A binder for a DUF4435 protein, one mutation at a time

The target was a DUF4435 domain-containing protein from Bacillales, in a stretch that may be one domain of the whole protein. Each effect on binding described here was computed, not measured: it rests on how a structure prediction model judged the interface, and the structures are models too.

Target sequence: MEKNLSRDDKLRSKRTRGAVGFHKFALNYKPKQKKPYCFVEGEDNKYYLPRLIMICKTEPEFIRCNGKKGVMEAFQKIQKYNEYEEDSLLFFVDSDFDAPINNENIYETPCYSIENLYTSPRVFERILKSEFSLDETDTDFTNAMSFFNDKQNEFHDVIALLNAWIFSYKKYIDRTGEIIKLRLNELSFKEHLVAFSLEGITCKYNLEDIEKMLNIPNKVSNAEIMSNYQVINSNPNRGEIFRGKFELEFFRILLNKVVEDSNKKGGRRIFLNKKKVSLPLDANILTVLSSYAETPECLFEYIEKQWKKHPTPSAPTTSTA

The site combined greasy and charged surface. Target helices supplied Leu49, Pro50, Ile53, Met54 and Ile55, with Phe300 nearby, and target loops added Lys57, Thr58, Glu59 and the stretch from Glu294 to Pro296. The binder was a 63-residue minibinder, and this was the first running best.

Starting binder: MDYDDYFTREQWQKARLFIKAMKLFEKGIITEEQYEELEELFFDPDSTYEELKELFDKVMREN

The predicted pose of the binder on its target:
Amino acid sequence: MEKNLSRDDKLRSKRTRGAVGFHKFALNYKPKQKKPYCFVEGEDNKYYLPRLIMICKTEPEFIRCNGKKGVMEAFQKIQKYNEYEEDSLLFFVDSDFDAPINNENIYETPCYSIENLYTSPRVFERILKSEFSLDETDTDFTNAMSFFNDKQNEFHDVIALLNAWIFSYKKYIDRTGEIIKLRLNELSFKEHLVAFSLEGITCKYNLEDIEKMLNIPNKVSNAEIMSNYQVINSNPNRGEIFRGKFELEFFRILLNKVVEDSNKKGGRRIFLNKKKVSLPLDANILTVLSSYAETPECLFEYIEKQWKKHPTPSAPTTSTA
Amino acid sequence: MDYDDYFTREQWQKARLFIKAMKLFEKGIITEEQYEELEELFFDPDSTYEELKELFDKVMREN
Repeated sequence: MEKNLSRDDKLRSKRTRGAVGFHKFALNYKPKQKKPYCFVEGEDNKYYLPRLIMICKTEPEFIRCNGKKGVMEAFQKIQKYNEYEEDSLLFFVDSDFDAPINNENIYETPCYSIENLYTSPRVFERILKSEFSLDETDTDFTNAMSFFNDKQNEFHDVIALLNAWIFSYKKYIDRTGEIIKLRLNELSFKEHLVAFSLEGITCKYNLEDIEKMLNIPNKVSNAEIMSNYQVINSNPNRGEIFRGKFELEFFRILLNKVVEDSNKKGGRRIFLNKKKVSLPLDANILTVLSSYAETPECLFEYIEKQWKKHPTPSAPTTSTA
Repeated sequence: MDYDDYFTREQWQKARLFIKAMKLFEKGIITEEQYEELEELFFDPDSTYEELKELFDKVMREN
């Protein structure tokens, strides 16, 4: 039986919703080249890329899978084929508030998402040392760190209820199987959630307004949401468990305010001494701040494990005496 | 100053520059030969950031 379809036609006919990641992988697969094939949800490759090239010492191939479901579908489809068993395949997902996958071949962030790896006090400290040329002996360093910690704590107090709402709905969806899309990217941080000033942080939302804006039916009682609020808000590591996109937007706004204050001739609120700092964050913040972001031990170990499973073919060896 | 437990400042400087080269190659701004020179130098364990920067700047002048 001769072929009736071109390669492109075959791929289109096999392209159903949810198989995009595998098809992209198959189109770019080079069986004779040793390289890491890295399945990611979307823009998170900006975090992973520099770490992959430094660890693997070769250029990775990224496959954007359109979310966690897409990564998991690509993983499951690849499992059906023996021909990829000798390849270094890496699968990266954000934990979110989802139930753990617990599969050694899939990396789950140890925090809500990769954005949380950009927003810790440790990352802010690195930025002060590198971009502001400060160290621990400088009063401006101490003042800036205190300002950051105070404002982040205020922000966490404000955003905790929304995180509890998200957590509660994720649990509801998991428990019932009901199809509800939370469309959280439609929320505008500045317009709907938080007003930021150097004097303080003001809550702009209540849950009723969020539910109306996102057109979400009232499916979880206020009592359940408040029970979950007590749990997540008491966590000492709120900056790791709260939605990373909110944490990153707060961090971006805070950094812009800190840079603006440092450049003022007078009337500075954070810095005693003027600092000439330029740190453009409006576009591509994940790339701009990538070197400051945290690299968890578990990530380093996962990349090494998946890469080292399949050693590069070697030149002919010399016989030993 | 070291920013994490795994990578030095020079490693980060080199990686950032090489990632920029990767993007230029994807866009067709630099040739395959130019990219391969940059790649070979980047992955050379003895190369420095200064050497990579010098080559990168030369490549940019040629395009």

In its model, the binder's N-terminal loop placed Tyr6 against the target's Thr295, Glu297 and Phe300, and Phe7 against Arg51, Met54, Ile55 and Phe300. On the binder's first helix, Trp12, Ala15, Ile19 and Met22 faced the target. On its second helix, Tyr35, Glu39, Phe42 and Phe43 sat near Ile53 and the Lys57 to Glu59 loop.

1. The first mutant carried two mutations on the binder's second helix, tyrosine 35 to arginine and phenylalanine 43 to leucine. Their effect on target engagement was computed as reduced relative to the running best, so neither was kept. Tyr35 had hydrogen-bonded to the target's Glu59, while Arg35 only grazed it. Phe43 had covered Lys57 and Thr58, and Leu43 kept only Lys57. Leucine's smaller side chain may explain the lost contact, but the two mutations can't be judged separately.

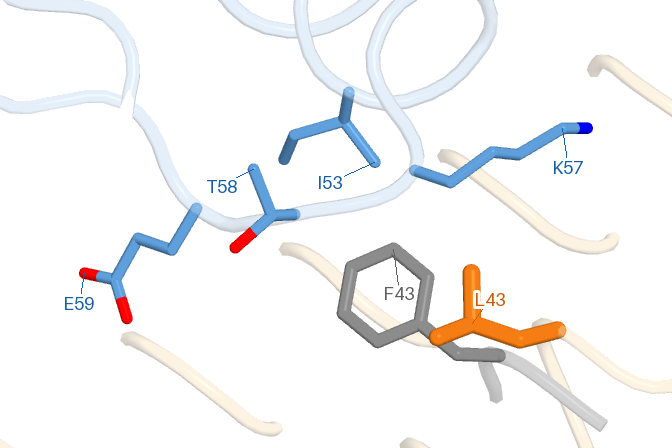
Close-up of phenylalanine 43 to leucine, with the old side chain in gray, the new one in orange, and the target's Ile53, Lys57, Thr58 and Glu59 in blue. Throughout, dashed lines are the polar contacts of just the one model drawn; some don't hold up in repeat predictions, and the text doesn't count them.

2. The next mutant changed tyrosine 6 to alanine, in the binder's N-terminal loop. For the binder carrying it, association with the target was predicted to be strongly disfavored relative to the running best, and the mutation was dropped. Tyr6 had rested on Thr295, Glu297 and Phe300 of the target. The model found no placement of the mutant it could trust, so new contacts can't be read. Alanine probably had too little side chain to cover that patch.

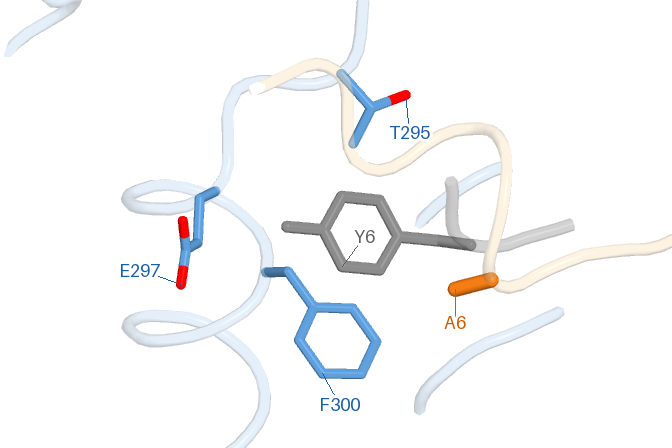
Close-up of tyrosine 6 to alanine beside the target's Thr295, Glu297 and Phe300.

3. Next door, phenylalanine 7 was mutated to leucine. With that mutation engineered in, the target was predicted to find the binder a much looser partner, and the running best stood. Phe7 had reached Arg51, Met54, Ile55 and Phe300 on the target; the mutant's pose was too uncertain to show what Leu7 did. Leucine is greasy too, so the loss of the aromatic ring is the likelier problem.

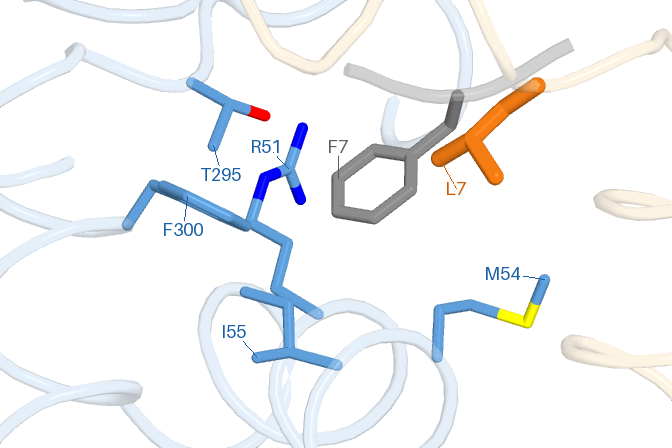
Close-up of phenylalanine 7 to leucine, with the target's Arg51, Met54, Ile55, Thr295 and Phe300.

4. This mutant paired phenylalanine 7 to glutamine with phenylalanine 18 to leucine, on the first helix. It was predicted to show far weaker binding than the running best, and both mutations were set aside. Phe7 had filled the greasy patch around the target's Met54 and Phe300, whereas Phe18 had only brushed Ile53. Again the model settled on no reliable pose. A polar glutamine probably suited that patch poorly, though the pair was never split.

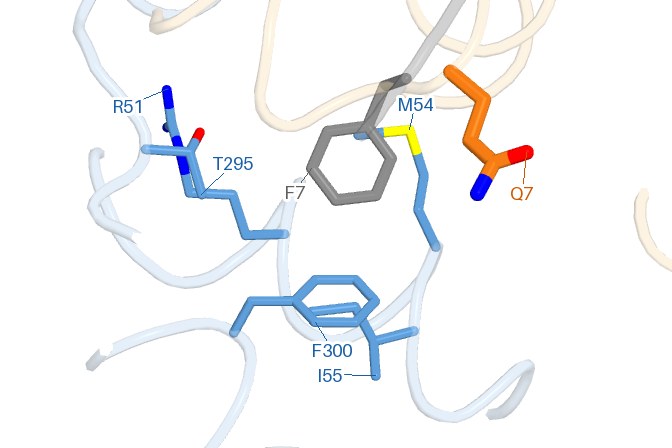
Close-up of phenylalanine 7 to glutamine, the variant laid onto the earlier design's pose, with the target's Arg51, Met54, Ile55, Thr295 and Phe300.

5. Methionine 22, further along the first helix, was mutated to histidine. The computed effect on target engagement was a large reduction relative to the running best, which stayed as it was. Met22 had lain against the target's Leu49 and Glu59. No dependable pose came back for His22, so its contacts are unknown. Histidine is more polar than methionine, which may have cost it the greasy contact with Leu49.

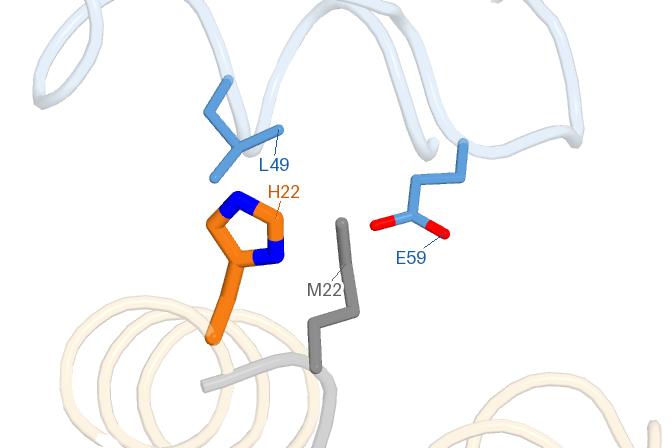
Close-up of methionine 22 to histidine, with the target's Leu49 and Glu59.

6. Two aromatic residues changed together here: tyrosine 6 to phenylalanine and tryptophan 12 to tyrosine. For the binder carrying both, association was predicted to be far less favorable than for the running best, and neither was kept. Trp12, on the first helix, had spanned the target's Pro50, Arg51, Met54, Ser290 and Ser291; Tyr6 had its patch around Phe300. The mutant's placement was unreliable. Tyrosine's smaller ring system may not have covered so broad a surface, but losing Tyr6's hydroxyl could also have mattered.

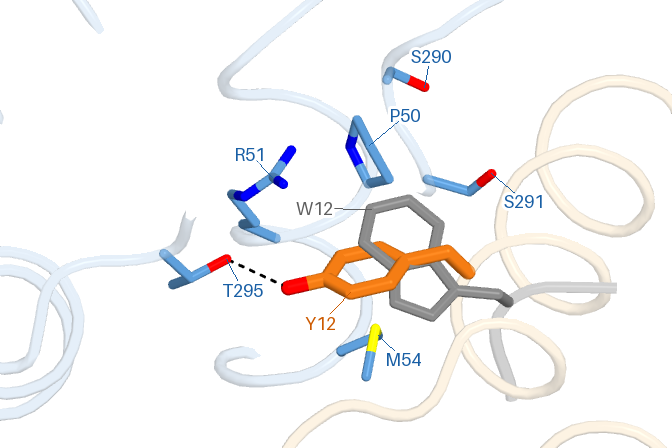
Close-up of tryptophan 12 to tyrosine, with the target's Pro50, Arg51, Met54, Ser290, Ser291 and Thr295.

7. Phenylalanine 7 came up again, this time mutated to valine. If this were built into the binder, the target was expected to find it a much looser partner, so the mutation was not carried forward. The starting contacts were the same, Arg51, Met54, Ile55 and Phe300 of the target, and once more the model offered no pose worth reading. Valine is greasy but short and has no ring, so it probably left much of the patch uncovered.

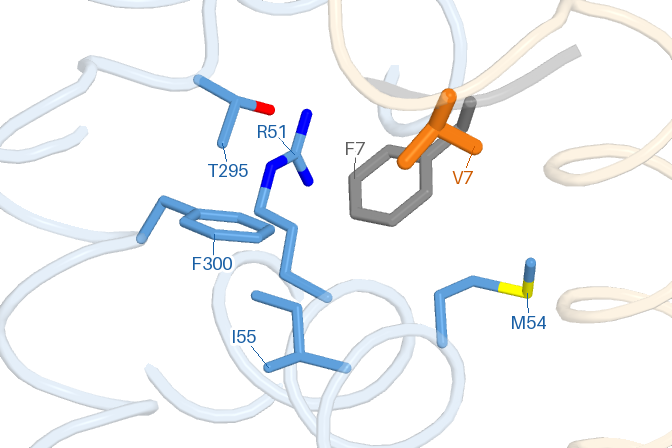
Close-up of phenylalanine 7 to valine, with the target's Arg51, Met54, Ile55, Thr295 and Phe300.

8. This mutant joined aspartate 2 to serine, in the loop, with alanine 15 to valine, on the first helix. It was predicted to show far stronger binding than the running best, and it became the new running best with both mutations. Residue 2 had no steady contact with the target before or after. Ala15 had touched only Met54, while Val15 also met Pro50 and Ile53. Valine's extra greasy bulk plausibly helped, though a contribution from Ser2 can't be excluded.

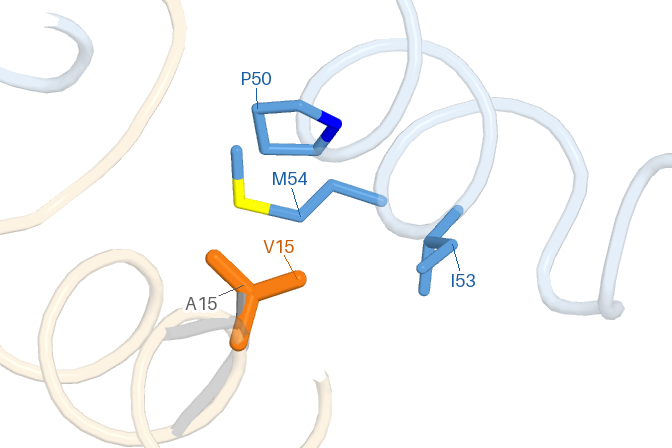
Close-up of alanine 15 to valine, with the target's Pro50, Ile53 and Met54.

9. One position along, arginine 16 was mutated to methionine. Its effect on target engagement was computed as improved relative to the running best, and Met16 was carried forward. In that running best, Arg16 had made only glancing contact with the target's Val288 and Ser291. Met16 instead lay against Pro50 and Thr287. An uncharged, flexible, greasy side chain probably suited the surface by Pro50 better than a charged one.

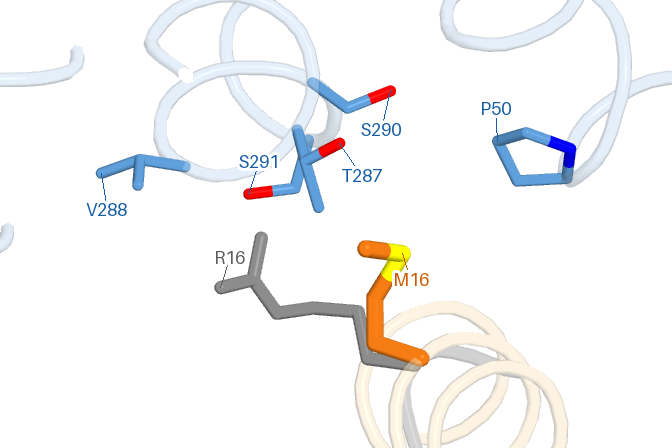
Close-up of arginine 16 to methionine, with the target's Pro50, Thr287, Val288, Ser290 and Ser291.

10. On the second helix, glutamate 39 was mutated to arginine. For the binder carrying it, association with the target was predicted to be favored over the running best, and the mutation was kept. Glu39 had sat close to the target's Glu59, two negative charges together. Arg39 formed a salt bridge with Glu59 and lay along it. Swapping repulsion for attraction is the natural explanation. Nearby, Met22 gained contact with Ile53, while Phe43 lost its contact with Glu59.

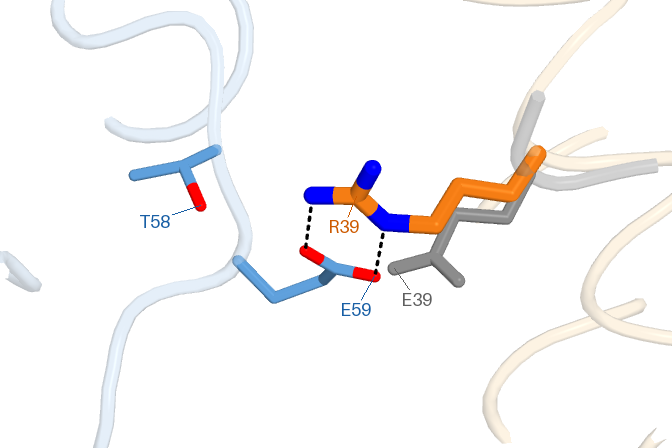
Close-up of glutamate 39 to arginine, with the target's Thr58 and Glu59.

11. Two mutations on the first helix followed, methionine 16 to leucine and phenylalanine 18 to asparagine. With both engineered in, the target was predicted to find the binder a looser partner, and the running best was retained. Met16 had rested on Pro50 and Thr287 of the target; Leu16 merely skimmed Ser291. Phe18 had covered Ile53 and Glu59, and Asn18 only grazed Ile53. Asparagine's polarity may have suited Ile53 poorly, but the two changes weren't separated.

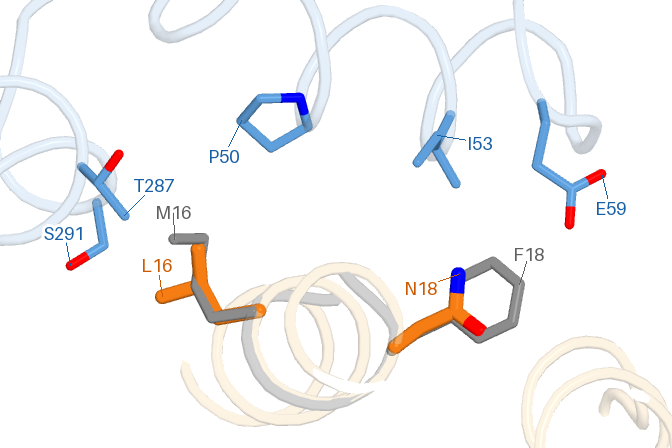
Close-up of methionine 16 to leucine and phenylalanine 18 to asparagine, with the target's Pro50, Ile53, Glu59, Thr287 and Ser291.

12. This mutant combined methionine 1 to phenylalanine with glutamine 11 to tryptophan. It was predicted to show far weaker binding than the running best, and neither mutation survived. Met1 had touched the target's Pro110, Glu240 and Pro296, but Phe1 moved to Glu297. Trp11 did gain Ile53 and Met54. Elsewhere, Asp5 lost its salt bridge with Arg126, and Tyr6 lost Thr295. Perhaps the added bulk disturbed neighboring contacts; which mutation was responsible is unknown.

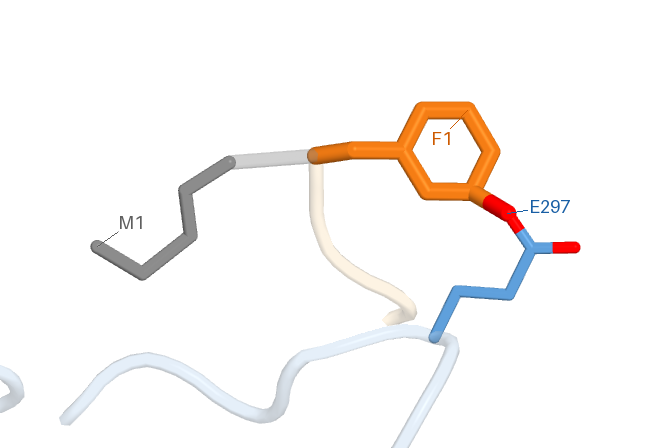
Close-up of methionine 1 to phenylalanine, the old binder laid onto the new pose, with the target's Glu297.

13. Tryptophan 12 was then mutated by itself, to glutamine. The computed effect on target engagement was a large reduction relative to the running best, so Trp12 remained. Gln12 hydrogen-bonded to the backbone of the target's Ser291 and rested on that residue, but the contacts with Pro50, Arg51, Met54 and Ser290 disappeared. One hydrogen bond probably could not repay the loss of so much aromatic surface.

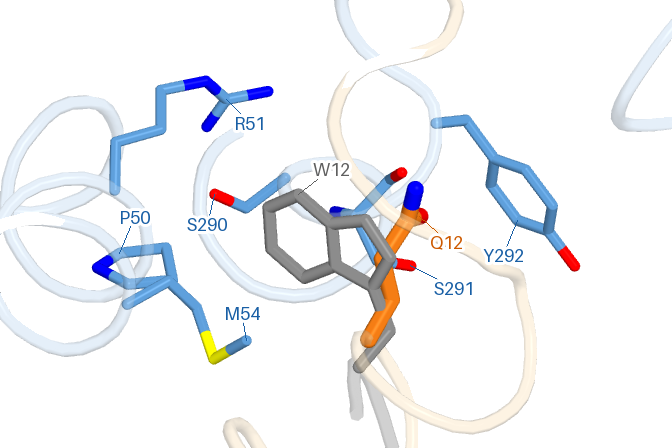
Close-up of tryptophan 12 to glutamine, with the target's Pro50, Arg51, Met54, Ser290, Ser291 and Tyr292.

14. Next came tyrosine 3 to proline together with phenylalanine 18 to tyrosine. For the binder carrying both, association with the target was predicted to be on par with the running best, which was left unchanged. Tyr3 had touched Leu117, Glu294, Thr295 and Pro296 of the target; Pro3 met only Glu297. Tyr18 gave up Ile53 but hydrogen-bonded to Glu59, while Tyr35 lost its own hydrogen bond there. Gains and losses may have roughly balanced.

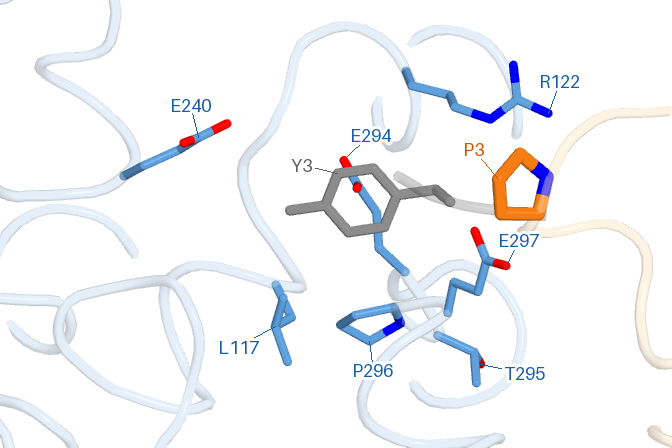
Close-up of tyrosine 3 to proline, with the target's Leu117, Arg122, Glu240, Glu294, Thr295, Pro296 and Glu297.

15. Methionine 1 returned, mutated to glycine. With this change, the target was predicted to find the binder an essentially unchanged partner, and the mutation was not adopted. Met1's contacts with the target's Pro110, Glu240 and Pro296 vanished, and so did the salt bridge between Asp5 and Arg126. Those contacts probably contributed little to the predicted binding.

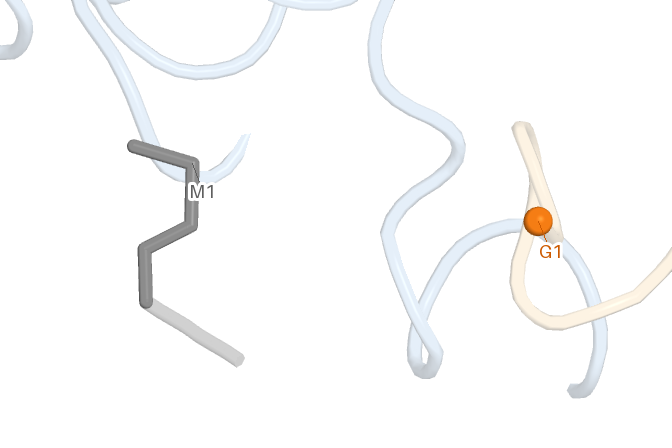
Close-up of methionine 1 to glycine, the old binder laid onto the new pose, with no target residue close enough to be drawn.

That was the last mutant. The overall best was therefore the running best from mutant 10, which carried serine 2, valine 15, methionine 16 and arginine 39. Its binding was predicted to be far stronger than the starting binder's, with a confidently modelled interface.

Final binder: MSYDDYFTREQWQKVMLFIKAMKLFEKGIITEEQYEELRELFFDPDSTYEELKELFDKVMREN

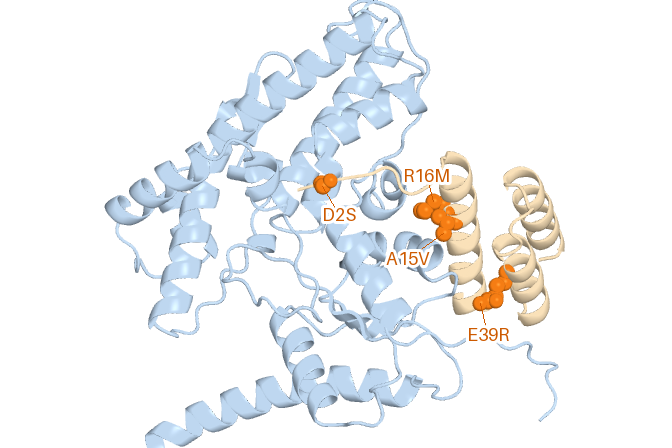
The whole final complex, with the target in pale blue, the binder in pale orange, and the side chains that differ from the start shown as orange spheres.

So what did this target want from a binder? The predictions favored large aromatics at the center. Position 7 called for phenylalanine against Met54, Ile55 and Phe300: leucine and valine each failed alone, and glutamine failed in a pair. Position 12 called for tryptophan across Pro50, Arg51, Met54 and the two serines, since glutamine failed alone and tyrosine in a pair. Tyrosine 6 could not shrink to alanine; whether phenylalanine would serve there is unsettled.

Around Pro50 and Ile53, the first helix favored greasy side chains. Methionine beat arginine at 16, and valine at 15 looked helpful, though it arrived with serine 2. Methionine 22 did not tolerate histidine. Position 18 may accept tyrosine as well as phenylalanine, while asparagine there is doubtful; both were tested only in pairs.

Near Glu59, the predictions favored a positive charge at position 39 and argued against a negative one. That did not make arginine welcome everywhere nearby, as the losing pair with arginine 35 suggests. The outer end of the loop was more forgiving: methionine 1 could become glycine at little predicted cost. The salt bridge from Asp5 to Arg126 also looked dispensable, because it vanished in two mutants that held level. The advice, then, is to protect the aromatic center, keep the helix face greasy, and match charge at Glu59.